Fitting an antibody to the surface of Vairimorpha ubiquitin

A leucine, the second of two in a row, juts from a short loop beside a largely hydrophobic sheet on ubiquitin from Vairimorpha. That loop and sheet formed the site for the antibody Fv followed here. All structures and all shifts in binding were computed, and none was checked by measurement.

Target sequence: MNIKIKTLLGKDLDIEIDSGATVLDLKRSIELKEGIAVEQQKLVYNGRLLDNNADLLKNQNLQNRSVVHMVIALRGG

Starting antibody: VH: EVQLVESGGGLIQPGGSLRLSCAASGFTYTEHLDSWVRQAPGKGLEWVSVIRPNGKTYYADSVKGRFTISRDNSKNTLYLQMSSLRAEDTAVYYCARPNDSGEYYWGQGTMVTVSS VL: DIQMTQSPFTLSASVGDRVTITCRASQSVEYYLNWYQQKPGKAPKLLIYAAILLQSGVPSRFSGSESGTDFTLTISSLQPEDFATYYCQQIKSGVQTFGQGTKVEIK

In silico complex, binder last:
């Protein structure tokens, strides 16, 4: 599935990820593509923070073309 | 420590011009917005202007054509050039620096009074 | 321009009360919505960013939520230091509109 990541300043990232992936897998894919450390990533989706890295993305109702908002914490790195 | 310090406020007659400055210090990142927000005495917050990382500028309708936002990245300083000032421009002017980390720092404000 | 309609304008409450303040955006702002607290003579202080995220150093009694274009700031148990004026601000568009403010007063 293809997930769109949007930052607070409006930067867009497209992430292709397996439909059976976890929140951690998503964060690692973002790190690989953009160099933003997993621990710096705050992902907001469907009214909440995706803060349990072991959760399956499908159980968070992520699907193809879902939009996830990312806040990049300072000093992670 | 991270700091934004406004200066250049004061008393000015209607039709006059004034330049506000906002000196930034202690920031470790380079990609951010720079904004001016004002508050008239006893009133709410009013957004005035923003300059984005790519240099694109936006203005509230109430100041468009009279105010110009700019910055000097070599001095880490934000400016607001105000002209054709009116009594309704009387306010405390704040600068603010939003970024991708959710850090929204505000200066202490500088008072602009437009009166005869 | 995106308008932010904030309610109520004034709210009287007692220490310990649950306080709810709302903002409605005239169109979608996604999660580009902040909440601020302001005390007289002071600069605004960021409480909530990205509609739902608590700023560092802000007490956990503050929370933000979103449903479509409706945004809510909640104070679960009002404290004496929480008597202040609260503003929402959208930052999705180039024009970054504030709500009109909600003054929270002691009953």
């Amino acid at each position: 599935m293809n997930i769109k990541i949007k930052t607070l300043l409006g930067k867009d990232l497209d992430i292709e990820i397996d439909s059976g992936a976890t929140v951690l897998d998503l964060k690692r894919s973002i790190e690989l593509k953009e160099g933003i450390a997993v621990e710096q990533q705050k992902l907001v989706y469907n009214g909440r923070l995706l803060d349990n890295n072991a959760d399956l993305l499908k159980n968070q109702n992520l699907q193809n073309r879902s939009v996830v908002h990312m806040v990049i914490a300072l000093r992670g790195g | 420590e991270v700091q934004l310090v406004e200066s250049g406020g004061g008393l000015i007659q209607p039709g006059g011009s004034l330049r506000l400055s906002c000196a930034a210090s202690g920031f470790t990142y380079t990609e951010h917005l720079d904004s001016w927000v004002r508050q008239a005495p006893g009133k709410g917050l009013e957004w005035v202007s923003v300059i984005r990382p790519n240099g694109k500028t936006y203005y509230a309708d109430s100041v468009k054509g009279r105010f110009t936002i700019s910055r000097d990245n070599s001095k880490n300083t934000l400016y607001l050039q105000m002209s054709s000032l009116r009594a309704e421009d009387t306010a405390v002017y704040y600068c603010a620096r939003p970024n991708d980390s959710g850090e929204y720092y505000w200066g202490q404000g500088t008072m602009v009074t437009v009166s005869s | 321009d995106i308008q932010m309609t904030q309610s109520p304008f004034t709210l009287s409450a007692s220490v310990g009360d649950r306080v709810t303040i709302t903002c409605r955006a005239s169109q979608s702002v996604e999660y580009y919505l902040n909440w601020y607290q302001q005390k007289p003579g002071k600069a605004p202080k960021l409480l909530i960013y990205a509609a739902i995220l608590l700023q560092s150093g802000v007490p956990s009694r503050f929370s933000g939520s979103e449903s479509g274009t409706d945004f809510t700031l909640t104070i679960s148990s009002l404290q004496p230091e929480d008597f202040a004026t609260y503003y929402c601000q959208q930052i999705k568009s180039g024009v970054q509109t504030f709500g009109q403010g909600t003054k929270v007063e002691i009953k």

Numbering runs sequentially along each chain, without an antibody scheme. At the start, the heavy chain met the target's L9 loop and its tail around I72 and L74, while the light chain covered target V44, H69 and V71.

It was through heavy-chain Y29L+P53Y+D100L and light-chain Y32K that the binder was first modified, and its predicted affinity fell sharply. Heavy-chain D100 had hydrogen-bonded to target T7 and the backbone of L8 and L9, and light-chain Y32 to the backbone of T7. Heavy-chain Y29 had rested on target L74, and P53 had grazed L9. The variant could not be placed reliably. Leucine cannot supply aspartate's side-chain hydrogen bonds, a plausible cause, though the mutations were not separated. The starting design remained the running best.

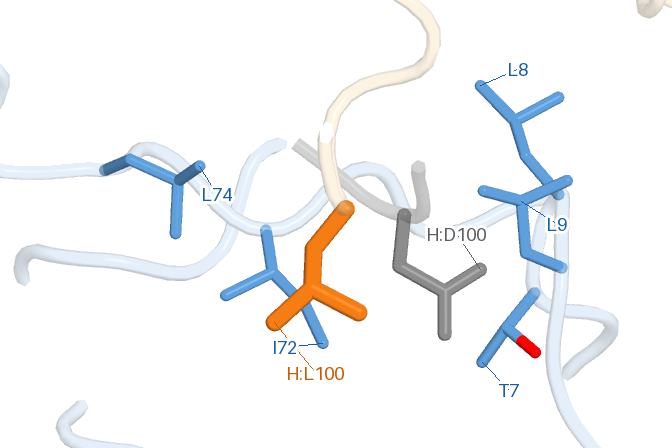
Heavy-chain D100L near target T7, L8, L9 and I72, with the old side chain gray, the new one orange and target residues blue. Each close-up shows one of several predicted models, with close polar atoms joined by dashes; the description keeps to bonds found in a majority of the models.

With heavy-chain P98M, the complex seemed far more tightly bound in the prediction, and this became the running best. The proline, in CDR-H3, had made no lasting contact, and the methionine only brushed target L8 and L9. An unfavorable approach of light-chain K92 to target K6 also disappeared. These small changes hardly explain the gain; removing proline's backbone constraint may have let the loop settle better.

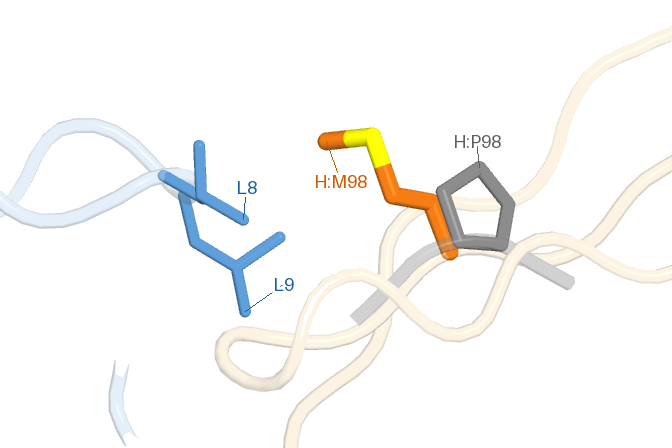
Heavy-chain P98M beside target L8 and L9.

If light-chain L53K were made, the next prediction said, binding would probably be severely compromised. This CDR-L2 leucine had lain against target V44, L49 and V71, and with lysine no dependable pose emerged. Burying a charge on that greasy patch, near target K42, was presumably costly. The leucine stayed.

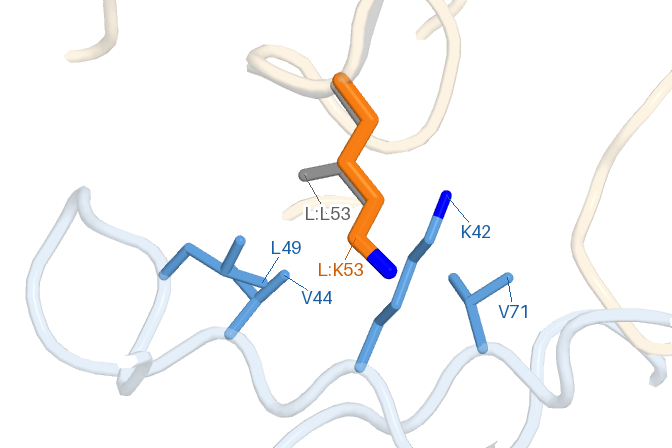
Light-chain L53K, laid onto the earlier design's pose, with target K42, V44, L49 and V71.

Benchmarked against the running best, the light-chain Y31N+Y32F variant ranked lower for predicted binding and was dropped. Light-chain Y31 had covered target V44, G47 and H69 and hydrogen-bonded to the G47 backbone. Asparagine bonded instead to H69 and the V44 backbone, but left G47. At light-chain 32, phenylalanine lacked the hydroxyl that had reached the target T7 backbone, and it packed on K6 and H69 instead of L8 and H69. The new bonds apparently did not repay what the tyrosines had provided.

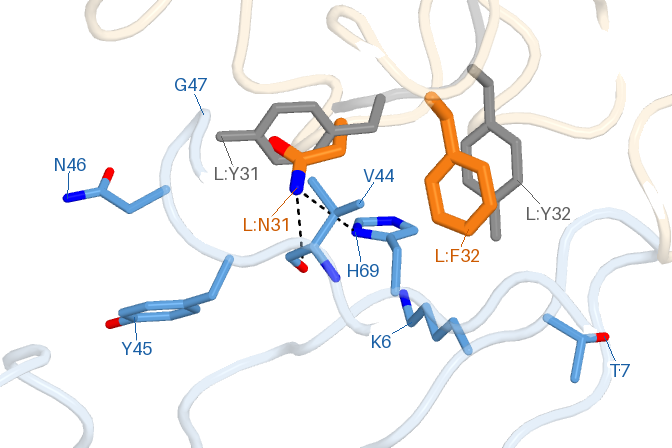
Light-chain Y31N+Y32F with target K6, T7, V44, G47 and H69.

The light-chain A50R variant was predicted to leave the binder less able to bind. Alanine had just skimmed target L8 and V71. Arginine packed on both and on H69, and hydrogen-bonded to the backbone of K6, T7 and M70. More contacts need not mean better binding: fitting a bulky side chain here, and stripping water from its charge, may have cost more than they returned. Alanine was retained.

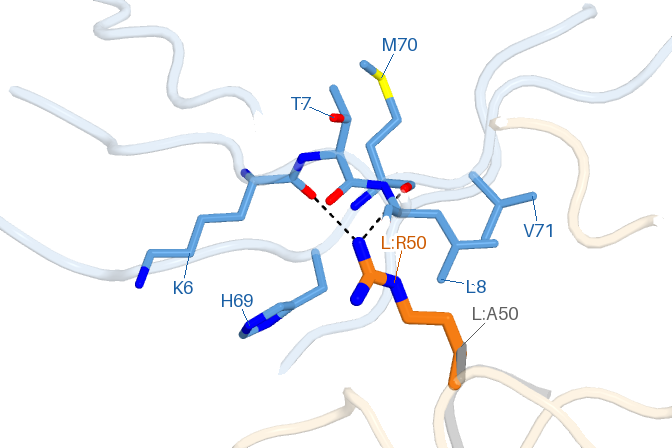
Light-chain A50R among target K6, T7, L8, H69, M70 and V71.

The next step introduced heavy-chain R52K+G102V and light-chain E30Y+Y32A, and computed affinity dropped steeply. Light-chain E30 had formed a salt bridge with target K6 and a hydrogen bond with H69, whereas tyrosine merely packed on H69. Alanine at light-chain 32 gave up the tyrosine's hold on target T7, L8 and H69. Heavy-chain K52 lost arginine's bond to the target L9 backbone, V102 barely reached V71, and D100 lost its bond to the L8 backbone. With so much polar anchoring gone at once, no single culprit could be named. Nothing was kept.

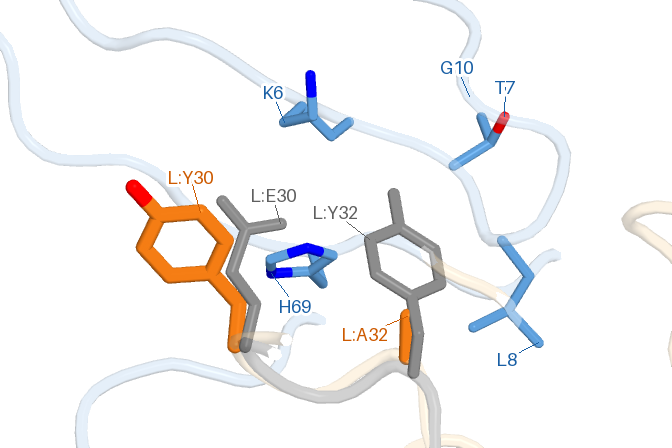
Light-chain E30Y+Y32A near target K6, T7, L8 and H69.

With heavy-chain L33R+S101P and light-chain Y49I+L53S, the modelled complex seemed much more loosely bound, so the running best stood. Light-chain I49 still packed on target L8 and V71 but could not replace tyrosine's hydrogen bond to K42, and S53 largely vacated the hydrophobic patch. Heavy-chain R33 stayed on target L9 and bonded to the L8 backbone, while P101 paired its backbone with I72. Meanwhile heavy-chain D100 lost its bonds to the backbone of target L8, L9 and I72, suggesting that the new residues had displaced it.

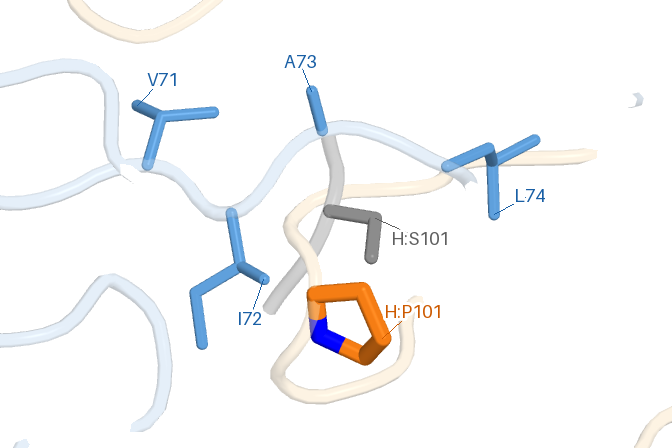
Heavy-chain S101P alongside target V71, I72, A73 and L74.

If heavy-chain Y29F+R52K were made, predicted binding would probably be about unchanged. Heavy-chain Y29 had by now drifted out of steady contact, and phenylalanine made none either. Lysine again lost the bond from heavy-chain R52 to the target L9 backbone, which therefore looked dispensable and an unlikely main cause of the earlier drop involving R52K. The pair was not adopted.

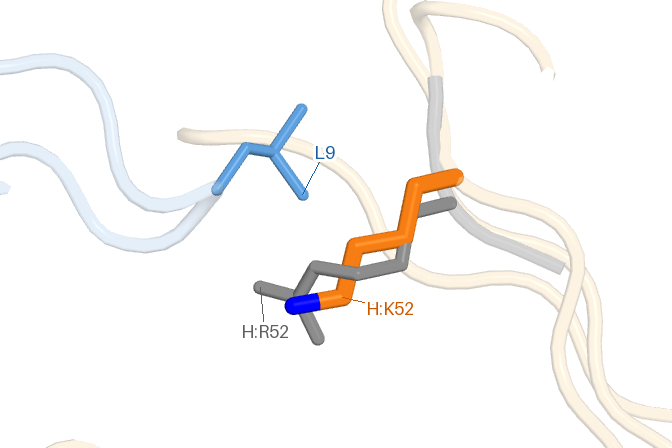
Heavy-chain R52K next to target L9.

Set against the running best, heavy-chain Y29F+E31D+M98N+G102A ranked higher for predicted binding and took its place. Heavy-chain F29 remained clear of the target, N98 grazed L9, and A102, like the glycine, grazed L8 and V71. Heavy-chain D31 only brushed target L9, giving up glutamate's salt bridge with K11 in this model. The contacts did not explain the improvement, although it suggested that methionine itself was not required at heavy-chain 98.

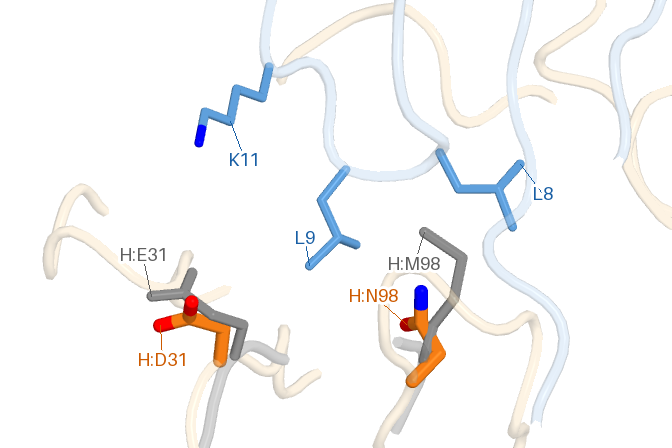
Heavy-chain E31D+M98N with target L8, L9 and K11.

The variant carrying heavy-chain D100I and light-chain E30W+Y32L+A50I was expected to be far less able to bind, and was discarded. No trustworthy pose was found. Hydrophobic side chains had replaced the polar groups holding target K6, T7, H69 and the L8–L9 backbone, and isoleucine added bulk at light-chain 50, beside target L8 and V71. Even a greasy site has polar atoms, and these were probably left without partners.

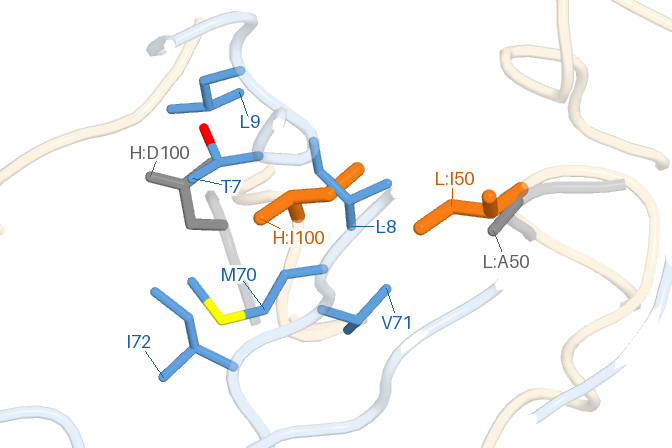
Heavy-chain D100I and light-chain A50I, laid onto the earlier design's pose, with target T7, L8, L9, V71 and I72.

Through heavy-chain L33E and light-chain I91M the binder was modified again, and its predicted affinity rose, making this the running best. Glutamate packed on target L9 as leucine had, while methionine lost isoleucine's faint touch on L8. Those contacts reveal little. Extra negative charge may have suited a loop flanked by target K6 and K11, and in this design heavy-chain D31 and D100 both formed salt bridges with K11, but neither mutation was tried alone.

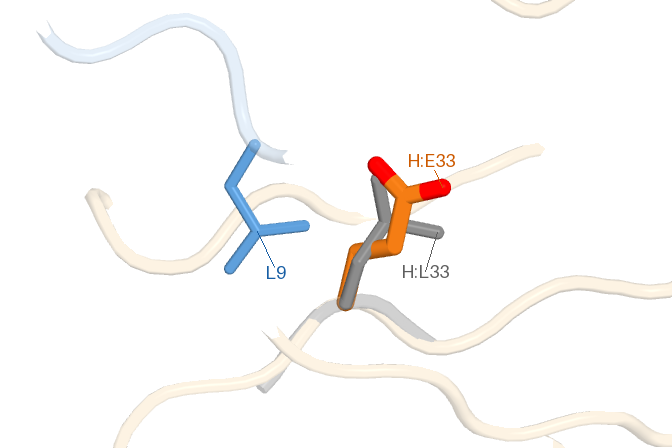
Heavy-chain L33E beside target L9.

With heavy-chain D100A and light-chain Y31R, the complex seemed far more loosely bound in the calculation, and neither was carried forward. The variant had no convincing pose. Alanine removed the carboxylate that engaged target T7, K11 and the L8–L9 backbone, while arginine put a charge where the tyrosine ring had covered target V44, G47 and H69. Either could have been damaging.

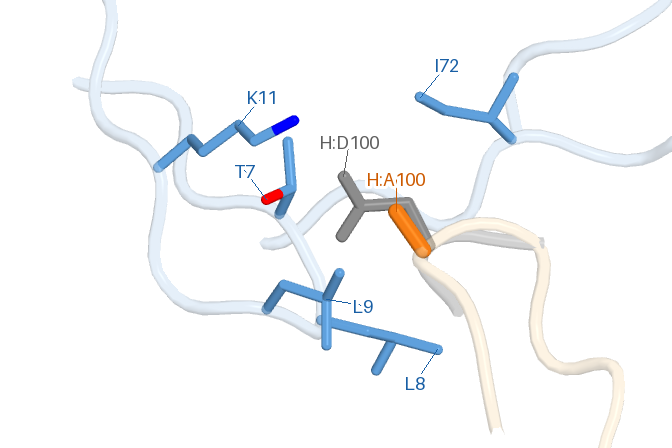
Heavy-chain D100A, laid onto the earlier design's pose, with target T7, L8, L9, K11 and I72.

If heavy-chain H32L+E33W+D100E and light-chain L53V were made, binding would probably be badly compromised, according to the model. Heavy-chain E100 preserved aspartate's hydrogen bonds but not its salt bridge to target K11. Heavy-chain W33 still packed on target L9, L32 lost histidine's slight touch there, and light-chain V53 scarcely reached V44. Bonds from heavy-chain R52 to target L9 and light-chain E30 to target H69 also went, and light-chain K92 again approached target K6. The altered sizes may have shifted the whole fit. The running best was unchanged.

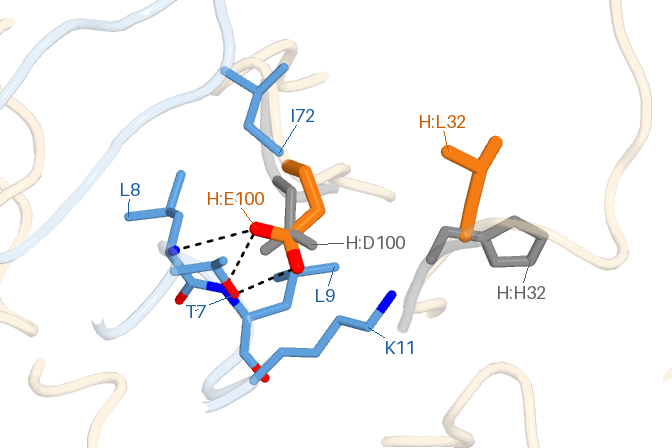
Heavy-chain H32L+D100E with target T7, L8, L9, K11 and I72.

Compared with the running best, heavy-chain Y104F with light-chain A50Q+I52Y+L53V ranked far lower for predicted binding and was set aside. Light-chain Y52 moved to target G47, abandoning isoleucine's packing on V44 and R48, although V53 kept contact with V44. Heavy-chain F104 lost a marginal touch on target L8. Light-chain Q50 pressed on target L8 and H69, while light-chain E30 let go of H69 and Y31 of V44. Larger residues in CDR-L2 may have pushed neighboring CDR-L1 out of position.

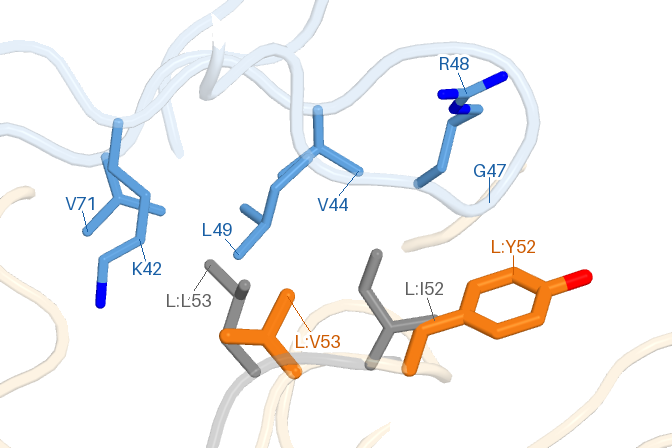
Light-chain I52Y+L53V facing target K42, V44, G47, R48, L49 and V71.

The variant with heavy-chain D100E+S101T+E103S and light-chain Y31Q was predicted to be much less able to bind, and was not kept. This time heavy-chain E100 only packed on target L9, with none of aspartate's polar bonds. Heavy-chain T101 lay on target L8 instead of holding I72 and L74, and S103 lost glutamate's contact with L74. Light-chain Q31 stayed on target V44 and H69 but lost G47. CDR-H3 seemed to have slipped from both the loop and the tail.

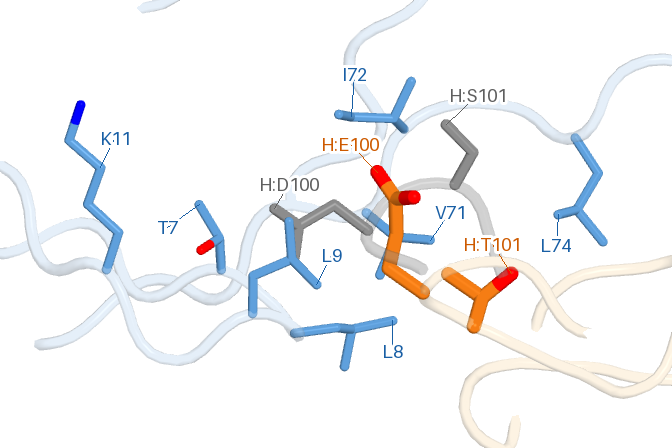
Heavy-chain D100E+S101T with target T7, L8, L9, K11, I72 and L74.

The best design overall carried heavy-chain Y29F+E31D+L33E+P98N+G102A and light-chain I91M. It was predicted to bind far better than the start, with a confidently modelled interface.

Final antibody: VH: EVQLVESGGGLIQPGGSLRLSCAASGFTFTDHEDSWVRQAPGKGLEWVSVIRPNGKTYYADSVKGRFTISRDNSKNTLYLQMSSLRAEDTAVYYCARNNDSAEYYWGQGTMVTVSS VL: DIQMTQSPFTLSASVGDRVTITCRASQSVEYYLNWYQQKPGKAPKLLIYAAILLQSGVPSRFSGSESGTDFTLTISSLQPEDFATYYCQQMKSGVQTFGQGTKVEIK

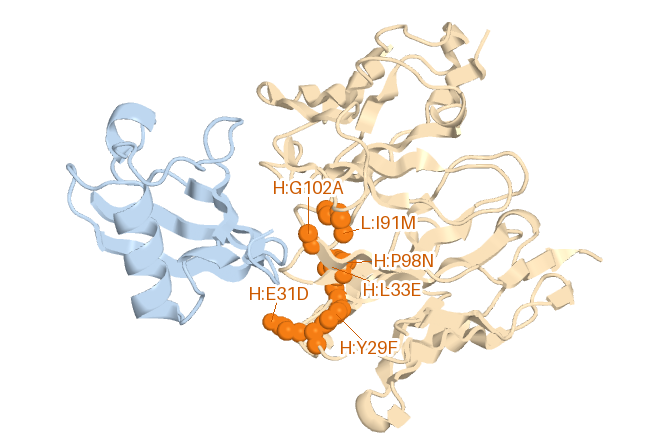
The whole final complex, with the target pale blue, the binder pale orange and side chains that differ from the start as orange spheres.

For this target, the predictions favor aspartate at heavy-chain 100, gripping target T7, K11 and the L8–L9 backbone, with serine at heavy-chain 101 holding the I72 backbone. They favor glutamate at light-chain 30 for target K6 and H69, and tyrosines at light-chain 31, 32 and 49, whose rings cover the site while they hydrogen-bond to target G47, T7 and K42. Aliphatic residues at light-chain 52 and 53, isoleucine and leucine, suit target V44. Most of these preferences rest on combined mutations and are therefore inferences.

Single mutations argue more directly for avoiding lysine at light-chain 53, arginine in place of the small alanine at light-chain 50, and proline at heavy-chain 98. Every variant that replaced heavy-chain D100, even with glutamate, also fared far worse in prediction. The computed gains came from leaving the central contacts intact and adjusting their surroundings, including acidic residues at heavy-chain 31 and 33 near target L9 and K11.